# Designing a minibinder against a guanylate kinase-like domain

The target is a guanylate kinase-like domain-containing protein from the Patescibacteria group, and the sequence shown may be just one domain of it. Its binding site combines helical surfaces with a short loop and the strand that follows.

Target sequence: MANNLFIISGPSGAGKDSVIRGLKKILPIKQLITTVSRPIRAGERQGRPYYFITKKQFKKNIKLNKFFEYDLHYNNYYGLTYQEINKTKGSKKIFYWQAEYQGVITAKKKRPEIIAIFINSPLKILIARMRQRETKMDEKIFKQRVNDTKEWLKHLAIYDYVVNNKQGKLDQTIKKVANIIRKNQKSIIDKK

Starting binder sequence: MRFEDLSLDEQLKVLLKRAAWAFISIEEVLRKNGLGDSEENRITKELRADVNAVYGIVQERMQR

Folding the sequences together gives this model.
């Protein structure tokens, strides 16, 4: 089984996008395109970075069994289609996508060989970044987001690796994740 | 590689993953049978949280 499929995961504020940007500079990684029901944001367009569909169409596609994994987060669906993951069959390229822990659970149940990597930061740092980004956030919503962040920490063991992204040490974090990917890519040869 | 040939932290990682997945499975069975809000499911979720806390400690040590 190929160990060329990776999930990059972790709570908001943990630095996933920064790690991925760094990985792209030192590894030939290719993103599998997630399908989402959230609205397009400024600077985004269809297919970049996601396929954007309506919630109604997403639910229809669920009933048609088109998703390899999906989850619902804050009233929006996120998922990876079978059409998308099937593009990796027979390829030795390094593929990744981002998923939340519910999607990781589904993916690991279906294909245990997929390597799931959790990008972590201390809870106090995640909370501080949350306040910095939205200084006028309603306190009730803030409390909910803190609780959601804590829930991530109750799912660490579904991940093959937990990488702590220490403040001021992003380059070290990138190198650690790159080494994980290289190690698991080499083990493809040994498992034949 | 055999389990006994793994380092201490690799052995703990294997065992903690098995335990966490067992609790995930228990929670799923309870939820599917209408017991998602039951006392036993609440307790199971707490056990999973503790297993994951230990897993986090092991993972942190492995990065040193």
């Amino acid at each position: 089984m190929a160990n060329n499929l990776f999930i990059i995961s972790g709570p908001s504020g943990a630095g996933k996008d920064s790690v991925i940007r760094g990985l792209k500079k030192i590894l030939p990684i290719k993103q599998l395109i997630t399908t989402v029901s959230r609205p397009i944001r400024a600077g985004e367009r269809q297919g970049r970075p996601y396929y954007f569909i309506t919630k109604k169409q997403f639910k229809k596609n669920i009933k048609l069994n088109k998703f390899f994994e999906y989850d619902l987060h804050y009233n929006n669906y996120y998922g990876l289609t079978y059409q998308e993951i099937n593009k990796t069959k027979g390829s030795k390229k390094i593929f990744y996508w981002q998923a939340e822990y519910q999607g990781v659970i589904t993916a690991k149940k279906k294909r245990p060989e997929i390597i799931a990597i959790f990008i972590n930061s201390p809870l106090k740092i995640l909370i501080a970044r949350m306040r910095q980004r939205e200084t006028k956030m309603d306190e009730k919503i803030f409390k909910q987001r803190v609780n959601d962040t804590k829930e991530w920490l109750k799912h660490l063991a579904i991940y093959d690796y937990v990488v702590n992204n220490k403040q001021g040490k992003l380059d070290q974090t990138i190198k650690k994740v790159a080494n994980i990917i290289r190690k698991n890519q080499k083990s493809i040869i040994d498992k034949k | 590689m055999r389990f006994e040939d793994l380092s201490l932290d690799e052995q703990l990682k294997v065992l903690l993953k098995r335990a966490a997945w067992a609790f995930i499975s228990i929670e799923e069975v309870l939820r599917k049978n209408g017991l998602g809000d039951s006392e036993e499911n609440r307790i199971t979720k707490e056990l999973r949280a503790d297993v994951n806390a230990v897993y986090g400690i092991v993972q942190e040590r492995m990065q040193r």

All structures and outcomes here are computed predictions, not experimental results.

The binder has 64 residues, so every residue numbered above 100 belongs to the target. Binder helix 1 faces target Ile105, Lys108, Lys109 and the stretch from Ala157 to Asp160. Binder helix 2 follows the target from Lys154 to Asn164. Each candidate is made from, and compared with, the current lead, meaning the best design so far.

## The target's helix, loop and strand

The first candidate combines I57K and Q59W. What this pair does, basically, is boost predicted binding. Binder Gln59 hydrogen-bonds to the backbone of target Asp160 and Val162. Trp59 gives up those bonds but still rests against Tyr161 and Val162, where its broad ring may bury more nonpolar surface. Position 57 has no lasting target contact in either form, while binder Gln63 gains contacts with Asn164, Lys166 and Lys176. Neither mutation can be credited alone, and both are carried forward.

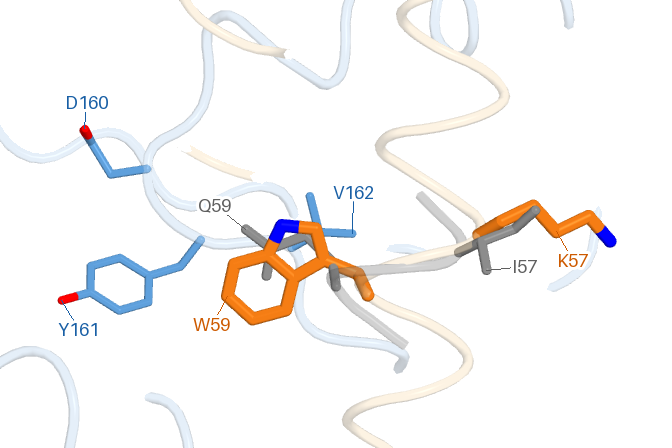
Q59W and I57K with target Asp160, Tyr161 and Val162, showing old side chains in gray, new ones in orange and target residues in blue. Dashes in these pictures mark polar contacts in a single prediction; the description keeps to bonds found in a majority of the models.

With R48K, the modelled interaction is essentially undisturbed, and the current lead stays. Binder Arg48 hydrogen-bonds to target His155 and the Lys154 backbone, whereas lysine only grazes them. Those bonds appear dispensable, at least when a flexible, positive side chain remains.

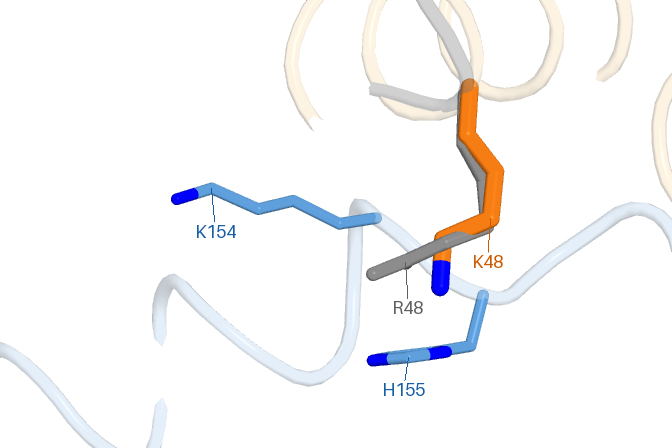
R48K beside target Lys154 and His155.

Once K17I and Y55S are made, the binder is expected to grip the target far more loosely than the current lead does. Isoleucine loses Lys17's salt bridge to target Asp160 and its hydrogen bonds to the Ala157 and Tyr159 backbone. Binder Tyr55 lies against Leu156, Ala157 and Val162 and bonds to the Tyr159 backbone, but little serine reaches only Ala157. Either loss could matter, and the pair is dropped.

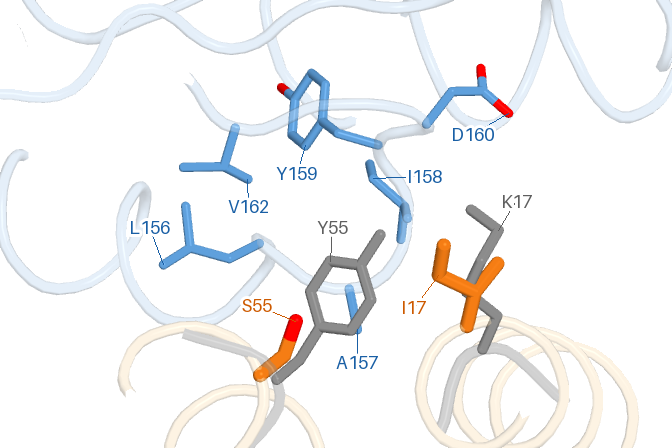
Y55S and K17I with target Leu156 through Asp160 and Val162.

Due to R48K and Y55H, the predicted interaction is severely undermined. Lys48 has no stable partner, and His55 touches target Leu156 and Ala157 but misses Val162 and the Tyr159 backbone. Since R48K alone changes little, histidine is the likely cause, perhaps because it lacks tyrosine's reach.

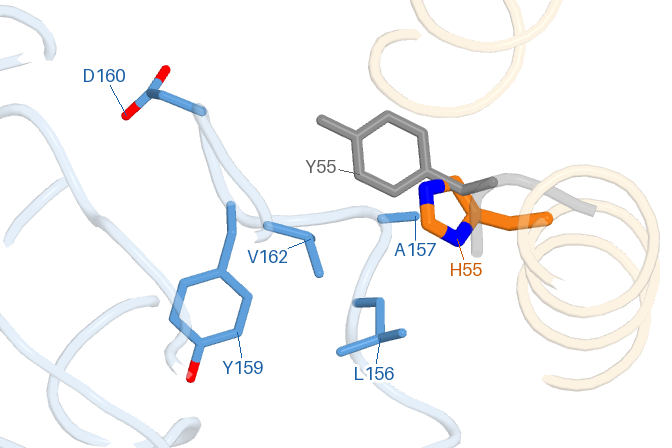
Y55H with target Leu156, Ala157, Tyr159 and Val162.

What K17R and R48P do together is reduce predicted binding. Arg17 keeps the salt bridge to target Asp160 but brings its positive charge near Lys108. Pro48 loses the bonds to Lys154 and His155, and proline also tends to disrupt helices. Repulsion and helix strain are both plausible, and this candidate cannot separate them.

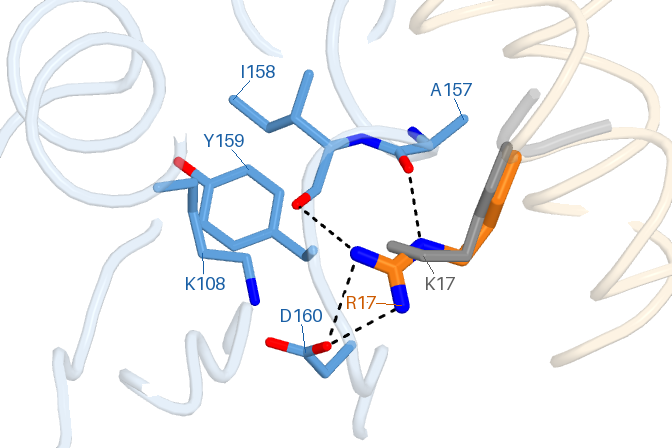
K17R with target Lys108 and Ala157 through Asp160.

Due to Y55K, the computed interaction is greatly weakened. The binder can no longer be placed reliably, so there are no new contacts to read. A flexible, charged chain presumably substitutes poorly for a ring that covers target Leu156, Ala157 and Val162.

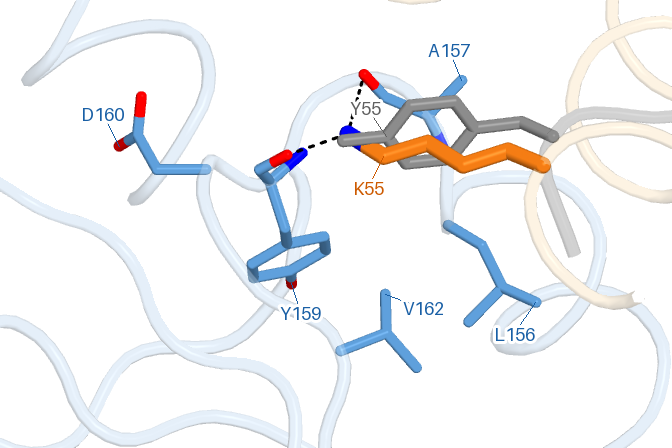
Y55K with target Leu156, Ala157, Tyr159 and Val162.

Once R48Y is made, the binder is predicted to hold the target more loosely than the current lead does. Tyr48 leans on target His155 and hydrogen-bonds to it, but the Lys154 backbone bond goes, and binder Tyr55 loses touch with Val162. Lysine forfeits that same bond at no evident cost, so the ring's bulk or the missing charge is a likelier explanation.

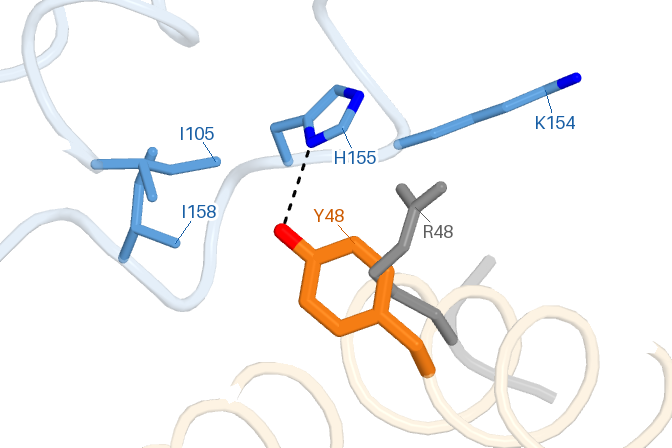
R48Y among target Ile105, Lys154, His155 and Ile158.

## The target's neighboring helices

What I24L does, basically, is leave predicted binding as it was. Both side chains meet target Ile105, suggesting that this nonpolar contact accepts either branching pattern. The current lead keeps Ile24.

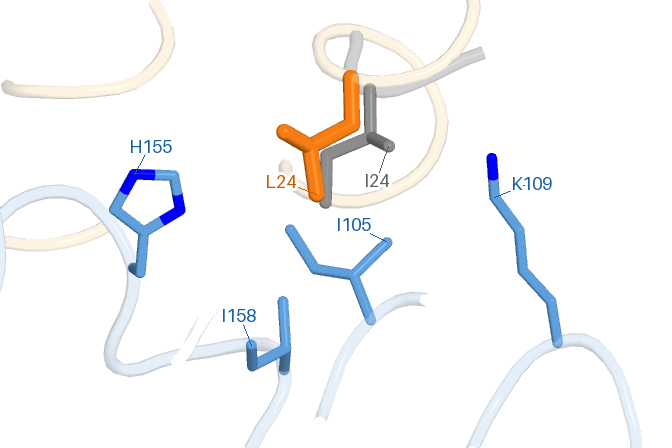
I24L with target Ile105, Lys109, His155 and Ile158.

Due to N52Y, the modelled interaction is badly undermined. Binder Asn52 hydrogen-bonds to the backbone of target Lys154, Leu156 and Ala157. Tyrosine loses those bonds, pressing instead against Lys154, His155, Ala157 and Ile158. The binder shifts, and its Lys17 loses the salt bridge to Asp160. The ring seems too large for this snug, polar spot.

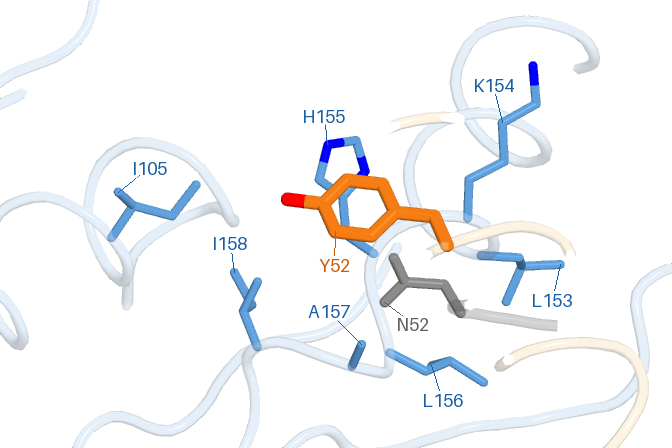
N52Y with target Ile105 and Leu153 through Ile158.

Once Y55W is made, the expected grip is far looser than the current lead's. No trustworthy arrangement of the complex emerges, so contacts cannot explain the result. Aromatic character alone seems insufficient: tryptophan is wider than tyrosine and has no hydroxyl to offer the backbone of target Tyr159.

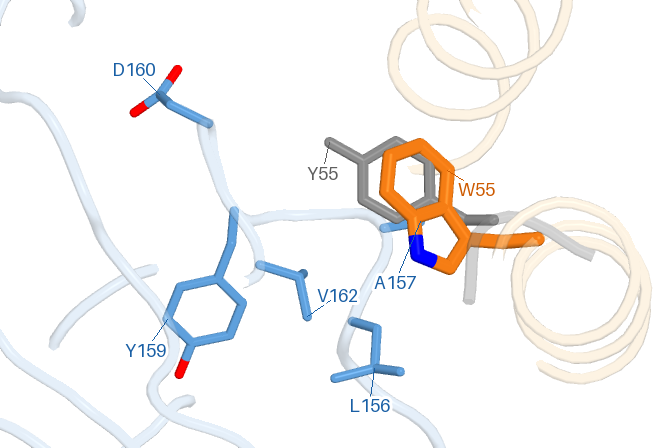
Y55W with target Leu156, Ala157, Tyr159 and Val162.

What L16I and E28I do is lower predicted binding. Position 16 only brushes target Ala157 before and after, while Ile28 gives up glutamate's salt bridge to Lys109. Losing that charge pair is a reasonable explanation, although the mutations are not tested separately.

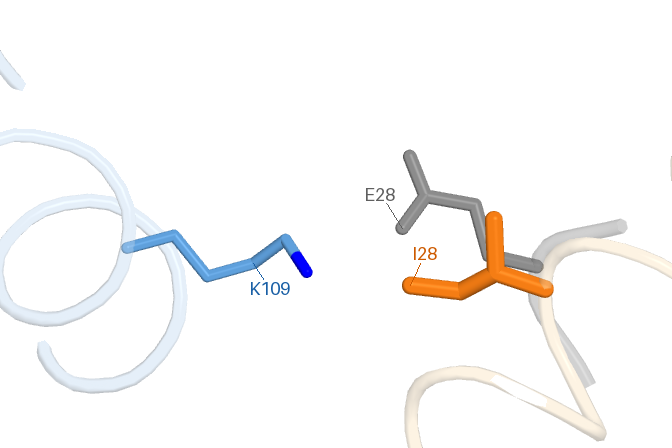
E28I opposite target Lys109.

With M1K and W21F, the computed interaction is largely undisturbed, and neither is kept. Position 1 makes no sustained contact either way. Binder Trp21 lies against target Ile105, Lys108, Lys109 and Ile158, and phenylalanine retains all but Ile105. A smaller ring apparently covers enough of this patch, where the lysines' hydrocarbon stems can add nonpolar surface.

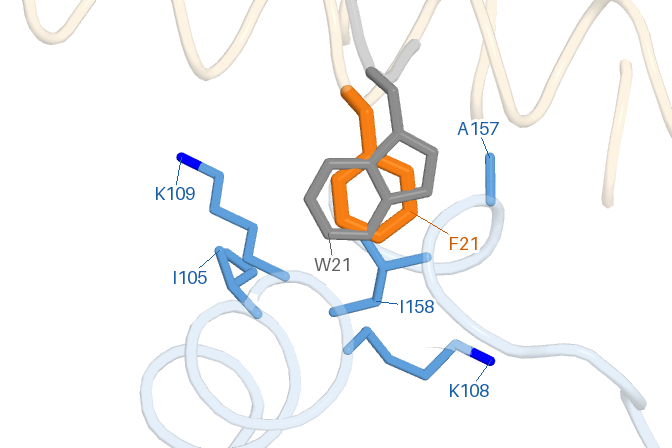
W21F with target Ile105, Lys108, Lys109 and Ile158.

## Both binder helices around target Ala157

Once K17L and Y55F are made, the binder is predicted to grip far more loosely than the current lead, and its placement becomes uncertain. Leucine lacks the charge that pairs with target Asp160, and neither new side chain can hydrogen-bond to the Tyr159 backbone. Polar recognition of this loop probably matters, but the loss cannot be pinned on tyrosine's hydroxyl alone.

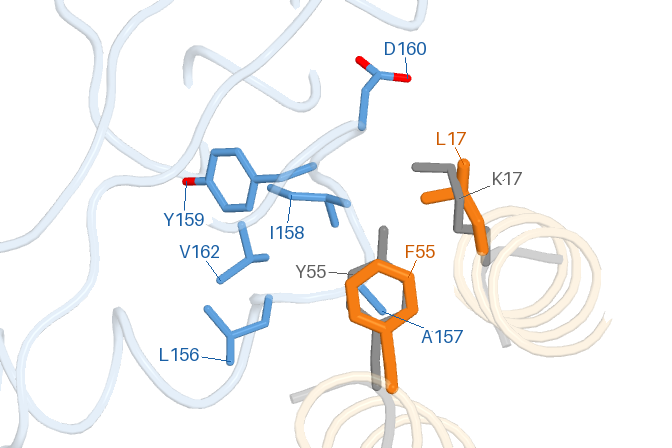
Y55F and K17L with target Leu156 through Asp160 and Val162.

What L16M and A49I do is sharply reduce predicted binding. Met16 skims target Ala157 as leucine does, and Ile49 meets Lys154 as alanine does. Binder Lys17 loses its backbone bonds, but that also happens in neutral candidates, so the contacts leave the drop unexplained. Crowding by the branched Ile49 is one possibility.

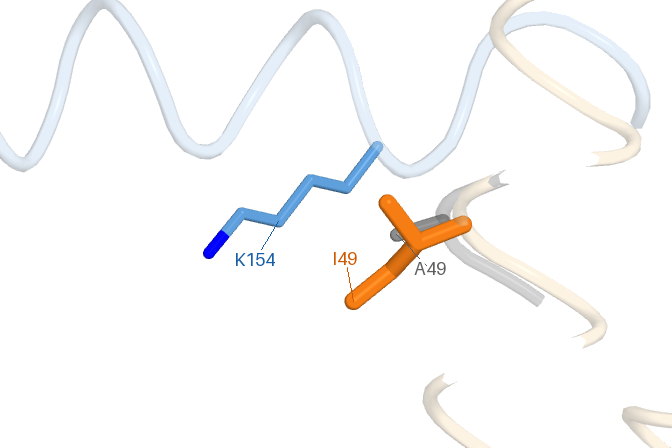
A49I beside target Lys154.

Due to N52S, the predicted interaction is reinforced, and this candidate becomes the current lead. Serine preserves asparagine's hydrogen bonds to the backbone of target Lys154, Leu156 and Ala157, and also nestles against Leu156. Binder Ala20 now reaches Ala157, although Lys17 lets go of Ala157 and Tyr159. Considered alongside N52Y, this suggests that a small polar side chain lets the surfaces fit more closely.

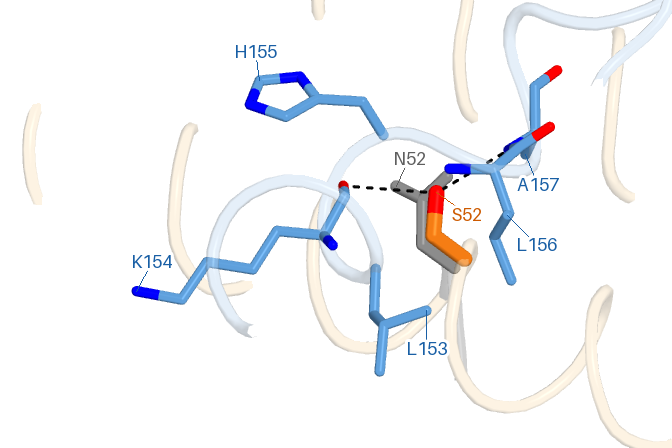
N52S with target Leu153 through Ala157.

Once W21F is made on its own, the binder is expected to grip about as tightly as the current lead does. Phenylalanine again loses target Ile105 while keeping Lys108 and Ile158, supporting the idea that either ring serves. Trp21 stays.

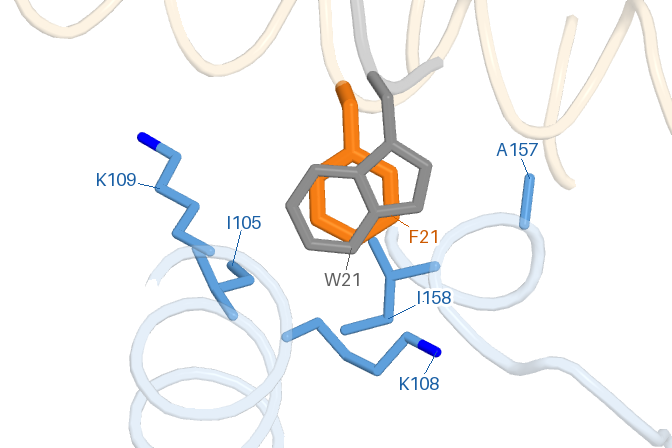
W21F with target Ile105, Lys108, Ala157 and Ile158.

What L16F does, basically, is leave modelled binding unchanged, so it is not adopted. Like leucine, phenylalanine scarcely reaches target Ala157, and its extra bulk seems to find little to engage. Binder Trp21 gains a hydrogen bond to the Ile158 backbone without evident benefit.

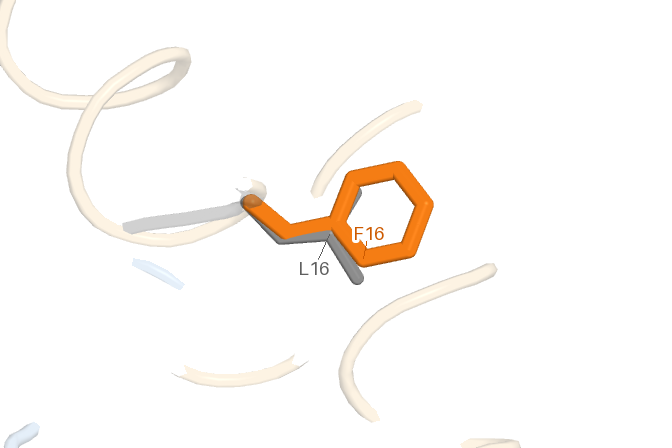
L16F, with no target residue close enough to be drawn.

Due to K17H and T44I, the computed interaction is reinforced, and both are carried forward. In the lead they are made from, Lys17 offers only its salt bridge to target Asp160. His17 trades this for hydrogen bonds to the Ala157 and Tyr159 backbone and close contact with Ile158, Tyr159 and Asp160. Binder Trp21 also bonds to the Ile158 backbone. The compact polar ring plausibly suits the loop, though position 44, with no persistent target contact in either form, could help indirectly.

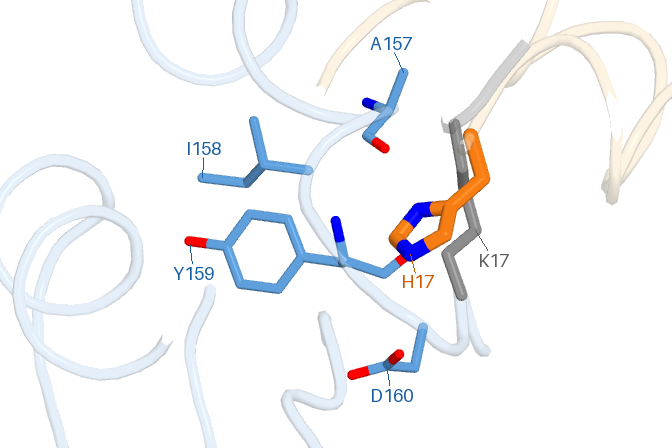
K17H with target Ala157, Ile158, Tyr159 and Asp160.

## The whole interface

The best design overall carries K17H, T44I, N52S, I57K and Q59W. It is predicted to bind far better than the starting design, and its interface is modelled with confidence.

Final binder sequence: MRFEDLSLDEQLKVLLHRAAWAFISIEEVLRKNGLGDSEENRIIKELRADVSAVYGKVWERMQR

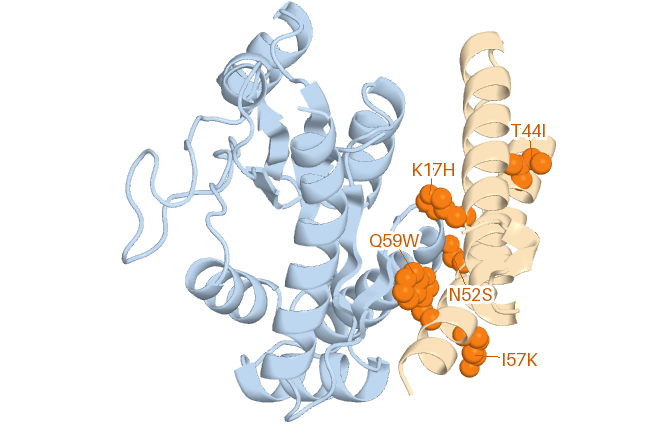
The final complex, with the target pale blue, the binder pale orange and side chains that differ from the start as orange spheres.

The predictions favor a binder that hydrogen-bonds to the target's backbone from Lys154 to Tyr159 while covering the nonpolar surface nearby. On binder helix 2, the clearest preferences are tyrosine at 55 and a small polar residue at 52, with serine ahead of asparagine. Position 48 accepts arginine or lysine, and Trp59 and Gln63 extend the interface along the target's strand.

On binder helix 1, tryptophan or phenylalanine suits 21, and isoleucine or leucine suits 24. Paired mutations point more tentatively to histidine at 17 and glutamate at 28, opposite target Lys109. The predictions argue against replacing Tyr55 or putting a bulky ring at 48 or 52. With less certainty, they also disfavor proline at 48, a larger side chain at 49, and purely nonpolar residues at 17 or 28.